The target was a NUDIX hydrolase from Burkholderia territorii: MKERATVLCRRGDRILLVARLNARWTLPGGKPNDGESLRDAARRELQEETGLACGNARYLFRIAGTHKLHHVFLADIEPGAVARPAGEIAHCAWIDRESLGSLYCSQPTPRIVELAFEWLRQPRLVPGMIDQDVADLAS

The starting design was a 65-residue minibinder: MKYWSITFIIEDKEGEQYLKVYNVPASTKNLDETIKRRKEELLEELKKYPDLKLVEIIVPLVVKD

The site centred on the target strand from H91 to I95, flanked by R11, R14, W25, the A81–R84 loop and the G101–Y104 stretch. The binder's second strand paired with it through backbone hydrogen bonds to target W94, and its first and third strands added side-chain contacts. All structures and binding effects here were computed, with nothing measured experimentally.

Round 1 tried E16I+I58L. Binder E16 had a salt bridge to target R11, hydrogen bonds to W94 and the A83 backbone, and packing against V82 and W94; binder I58 rested on target H91. Computed binding fell sharply, and the binder could not be placed reliably. Isoleucine cannot make glutamate's polar contacts, a plausible cause, though I58L may have contributed.

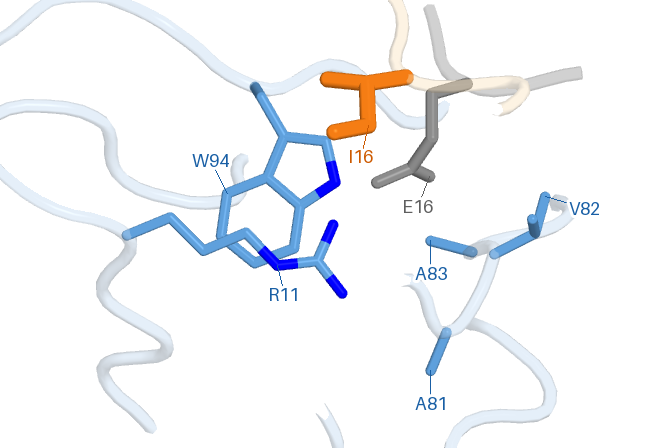
E16I near target R11, V82, A83 and W94, with the old side chain gray, the new one orange and target residues blue. Here and below, any dashes link polar atoms that lie close in one sampled model; the text counts only contacts that most of the models share.

Round 2 made G15S+L19D. Binder G15 grazed target V82 and A83, while binder L19 sat among target W25, A93, I95 and L103 and paired with the W94 backbone. The predicted effect was strongly negative, leaving no dependable pose. Burying a charge in that hydrophobic patch was probably costly, although G15S was not tested separately.

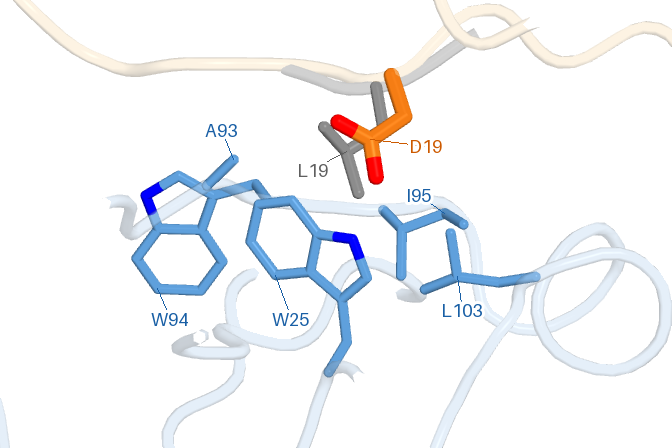
L19D, overlaid on the earlier pose, among target W25, A93, I95 and L103.

Round 3 introduced P60N on the third strand, where the proline lay against target Y104. Computed binding went up, and this design became the current lead. N60 kept that contact, and binder S5 gained a hydrogen bond to the target S102 backbone. Proline restricts the backbone and lacks an amide hydrogen, so replacing it may have let the sheet settle.

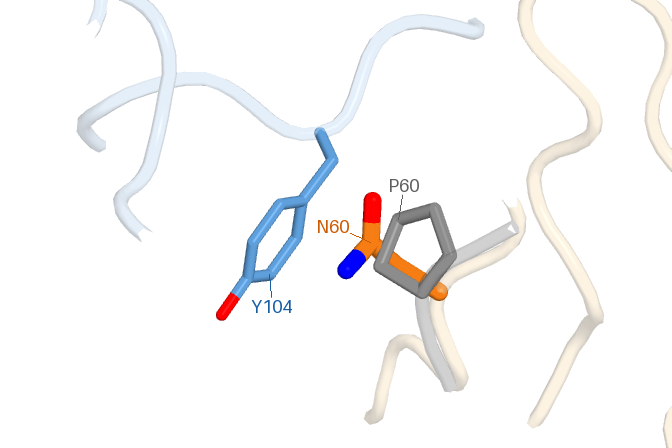
P60N beside target Y104.

Round 4 applied E16Q+L19Q to the current lead, changing the salt-bridge partner of target R11 and the leucine in the hydrophobic patch. Computed binding dropped steeply, with no trustworthy placement. Glutamine lacks glutamate's charge and is more polar than leucine, so either mutation could have been responsible.

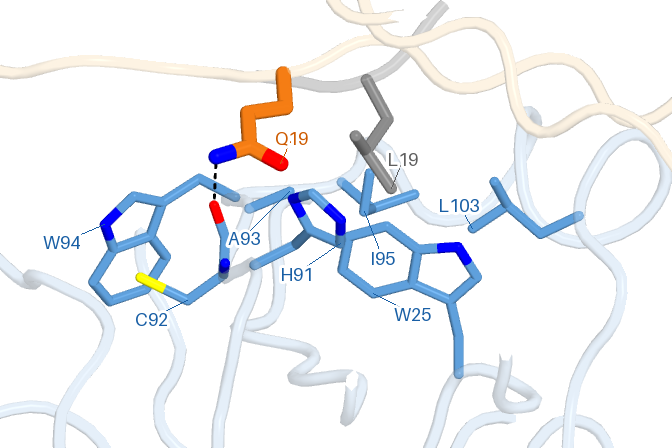
L19Q among target W25, A93, I95 and L103.

Round 5 tested E16L alone, replacing the side chain that bonded to target R11, A83 and W94. The predicted effect was large and negative, and the pose became uncertain. This isolated position 16, suggesting that hydrophobic bulk could not substitute for the carboxylate's polar network.

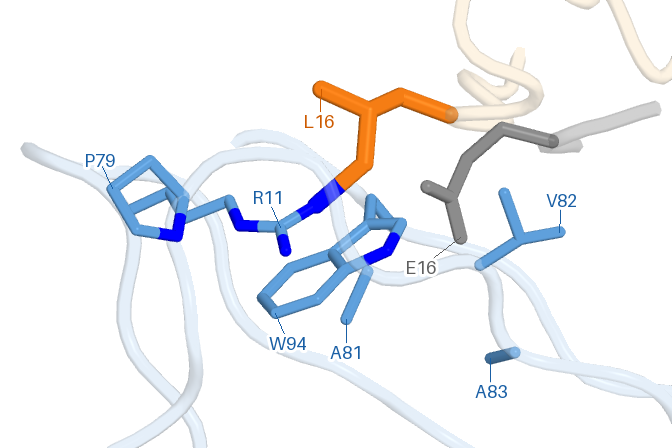
E16L near target R11, V82, A83 and W94.

Round 6 put S5Y+I9Y on the first strand. Binder S5 had bonded to the target S102 backbone, and binder I9 had touched target W25 and H91. Computed binding went far down, and no reliable complex emerged. The aromatic rings may have crowded the interface at either position.

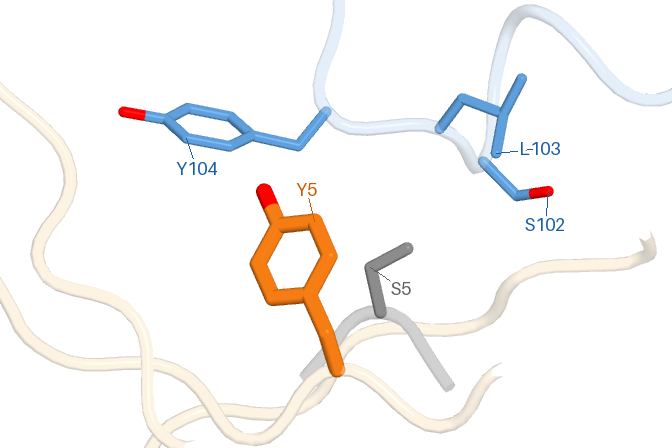
S5Y beside target S102, L103 and Y104.

Round 7 tried T34I+N60A. T34, in the binder's helix, had no lasting target contact, while N60 leaned on target Y104. The predicted effect was negative. I34 likewise made no lasting contact and A60 still reached Y104, so the contacts did not explain the decline.

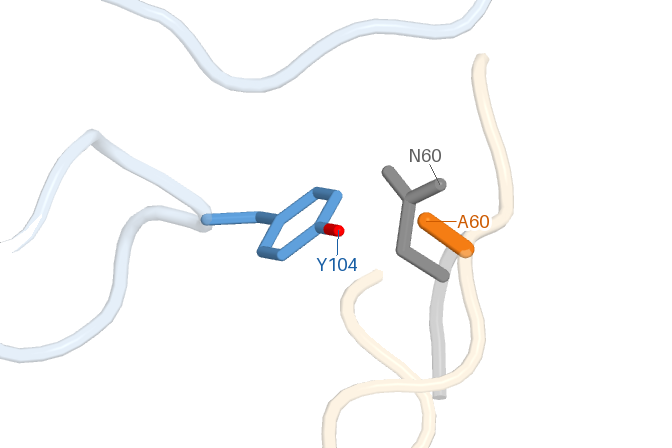
N60A beside target Y104.

Round 8 made Y3F+E14R. Binder Y3 only brushed target G101 and S102, and the backbone of binder loop residue E14 hydrogen-bonded to target R84. Computed binding rose, and both mutations joined P60N in the current lead. F3 packed against target S102. Binder R14 kept the R84 bond, touched target V82 and bonded to the G80 backbone, while binder N23 lost its bond to the target S102 backbone. Closer packing or arginine's reach could have helped, but their shares were not separated.

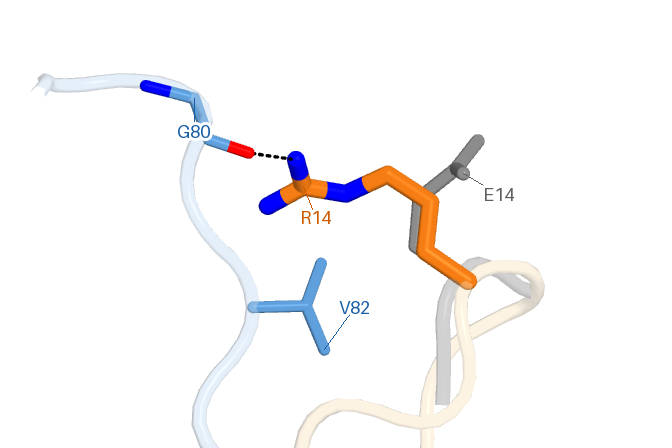
E14R near target G80 and V82.

Round 9 tested Q17M, at a residue that lay against target A93 and paired with the W94 backbone. Computed binding was essentially unchanged, so the current lead stayed. Methionine preserved both interactions, as might be expected where the hydrogen bonding comes from the main chain.

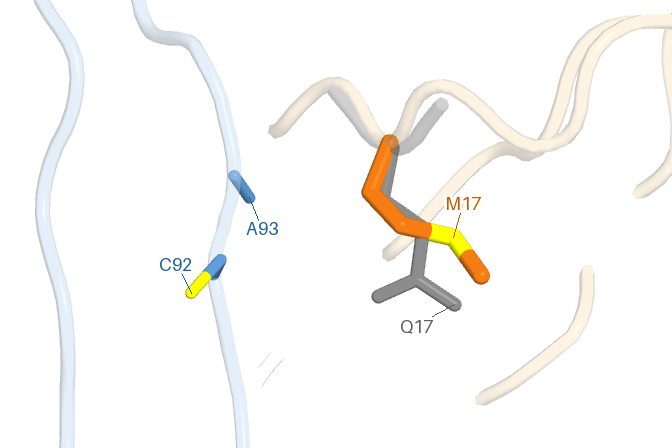
Q17M beside target C92 and A93.

Round 10 introduced I9R+L19I. Binder I9 had been in contact with target W25 and H91, and binder L19 with the patch formed by W25, A93, I95 and L103. The predicted effect was heavily negative, and the binder's position was unresolved. A charge beside that patch, or a β-branched side chain fitting it poorly, might account for the loss.

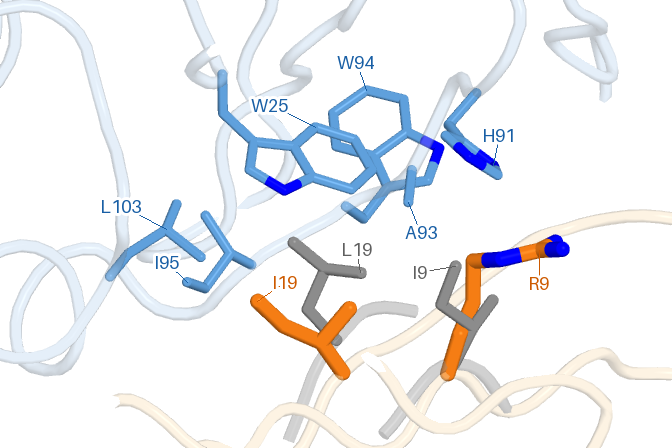
I9R+L19I, overlaid on the earlier pose, near target W25, H91, I95 and L103.

Round 11 tried Q17H+I58Q, where the old residues packed against target A93 and H91 respectively. The predicted effect was positive, and both mutations were carried into the current lead. H17 retained the packing and the backbone pairing with target W94, while Q58 hydrogen-bonded to target W25 and H91. Binder S5 gained a bond to the target Y104 backbone, and binder I9 lost touch with H91. An amide suits the ring nitrogens of tryptophan and histidine, which offers an explanation, though neither mutation was tested alone.

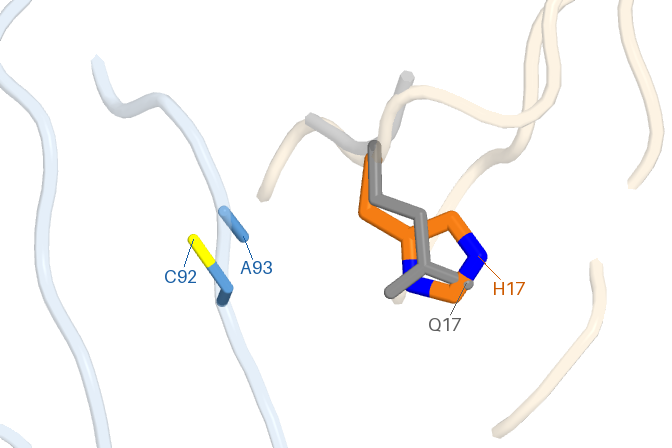
Q17H beside target C92 and A93.

Round 12 made F3Y+E16K. Binder F3 had rested on target S102, and binder E16 still engaged target R11, V82, A83 and W94. Computed binding went down sharply, without a credible pose. Lysine would be expected to repel R11, consistent with the earlier losses on replacing E16, although the restored tyrosine could also have mattered.

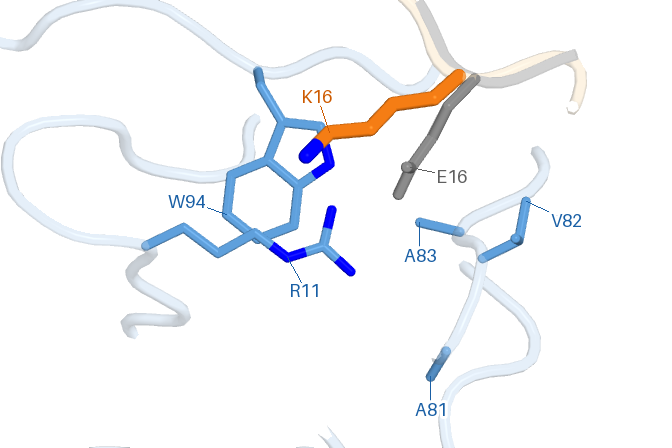
E16K, overlaid on the earlier pose, near target R11, V82, A83 and W94.

Round 13 tested N23A+K64R. In the current lead, binder N23 touched and hydrogen-bonded to target S102, and binder K64 bonded to the target G101 backbone. The predicted effect was about neutral, and neither mutation was kept. A23 held only the packing, while R64 reached the backbones of target G101 and L103. The changes may have cancelled, or both may have mattered little.

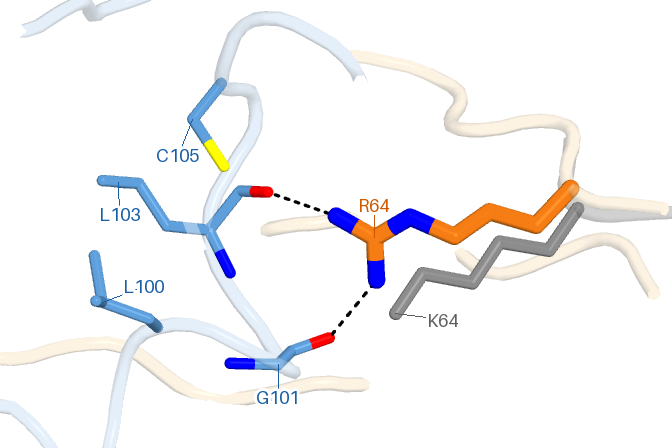
K64R near target G101 and L103.

Round 14 introduced E16L+N60W, replacing the glutamate facing target R11 and the asparagine against target Y104. Computed binding fell a long way. L16 kept only the contact with target V82, W60 packed against target N22 and Y104, and binder S5 lost its bond to the Y104 backbone. Since E16L had been damaging alone, the missing polar network probably outweighed any benefit from the larger ring.

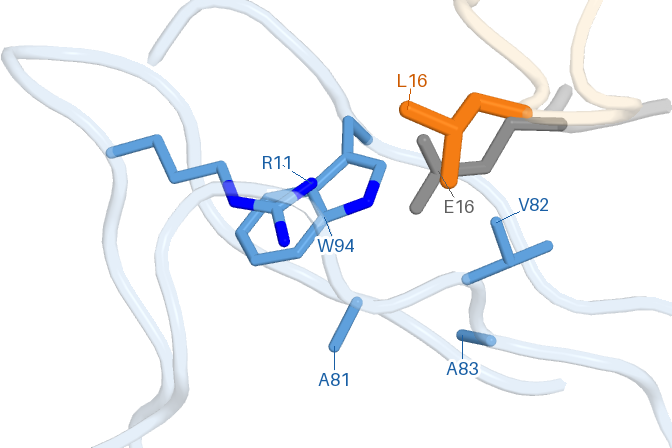
E16L beside target R11, V82, A83 and W94.

Round 15 tried S5A+N60A. The serine had bonded to the backbones of target S102 and Y104, and the asparagine had lain against Y104. Computed binding went down. A5 merely grazed its former partners, A60 kept its packing, and binder N23 regained a bond to the target S102 backbone. Losing the hydroxyl was a plausible cost, but N60A had also featured in the decline in round 7.

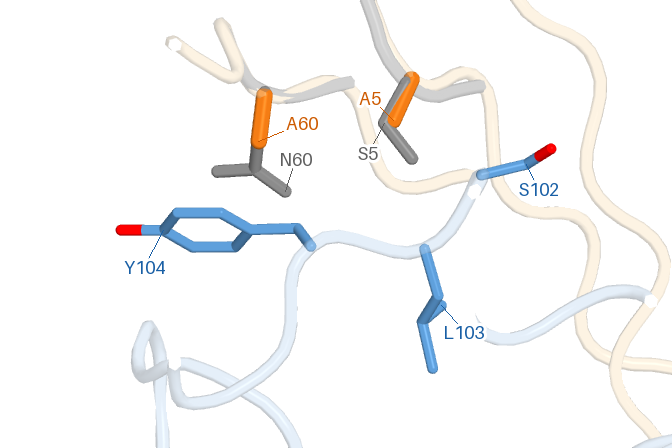
S5A+N60A near target S102, L103 and Y104.

Round 16 made H17V+V21I on the pairing strand. Binder H17 had contacted target A93 and the W94 backbone, and binder V21 had packed against target S102 and L103. The predicted effect was strongly negative. V17 kept its contacts and I21 additionally reached target I95, but binder S5, E16 and L19 lost their bonds to the backbones of target Y104, A83 and W94 respectively. New branching at 17 or extra bulk at 21 may have shifted the sheet.

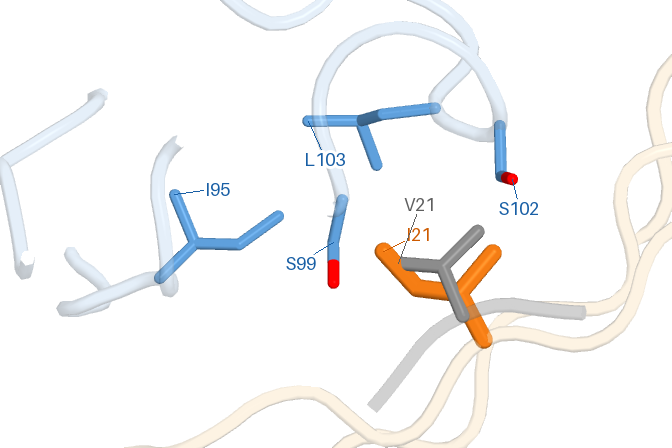
V21I among target I95, S102 and L103.

The best design was the one from round 11, carrying Y3F+E14R+Q17H+I58Q+N60 in place of P60, that is, Y3F+E14R+Q17H+I58Q+P60N: MKFWSITFIIEDKRGEHYLKVYNVPASTKNLDETIKRRKEELLEELKKYPDLKLVEIQVNLVVKD

Its computed binding was far above that of the starting design, and its interface was predicted with confidence.

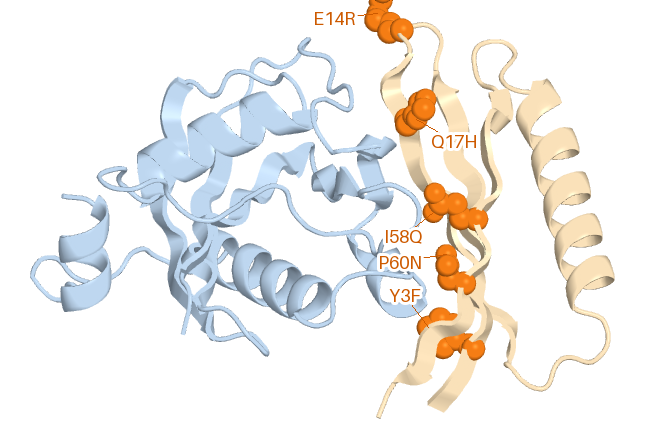
The final complex, with the target pale blue, the binder pale orange and side chains that differ from the start as orange spheres.

The predictions favored a binder strand paired with target W94, carrying glutamate at 16 for target R11, A83 and W94, and leucine at 19 for the patch of target W25, A93, I95 and L103. Every design that changed either fared far worse, although only position 16 was mutated alone. Between them, binder position 17 accepted glutamine, methionine or histidine, and binder Y18, never varied, lay against target R14 and W94.

Around this core, the favored binder had serine at 5 for the target's S102 and Y104 backbones, asparagine at 60 against target Y104, and glutamine at 58 for target W25 and H91. Phenylalanine at 3 and arginine at 14 were favored as a pair. The predictions argued against removing or reversing the charge at binder position 16 and, on evidence from paired mutations only, against polar residues or isoleucine at 19, tyrosine at 5, tyrosine or arginine at 9, alanine at 5 or 60, and valine at 17 together with isoleucine at 21.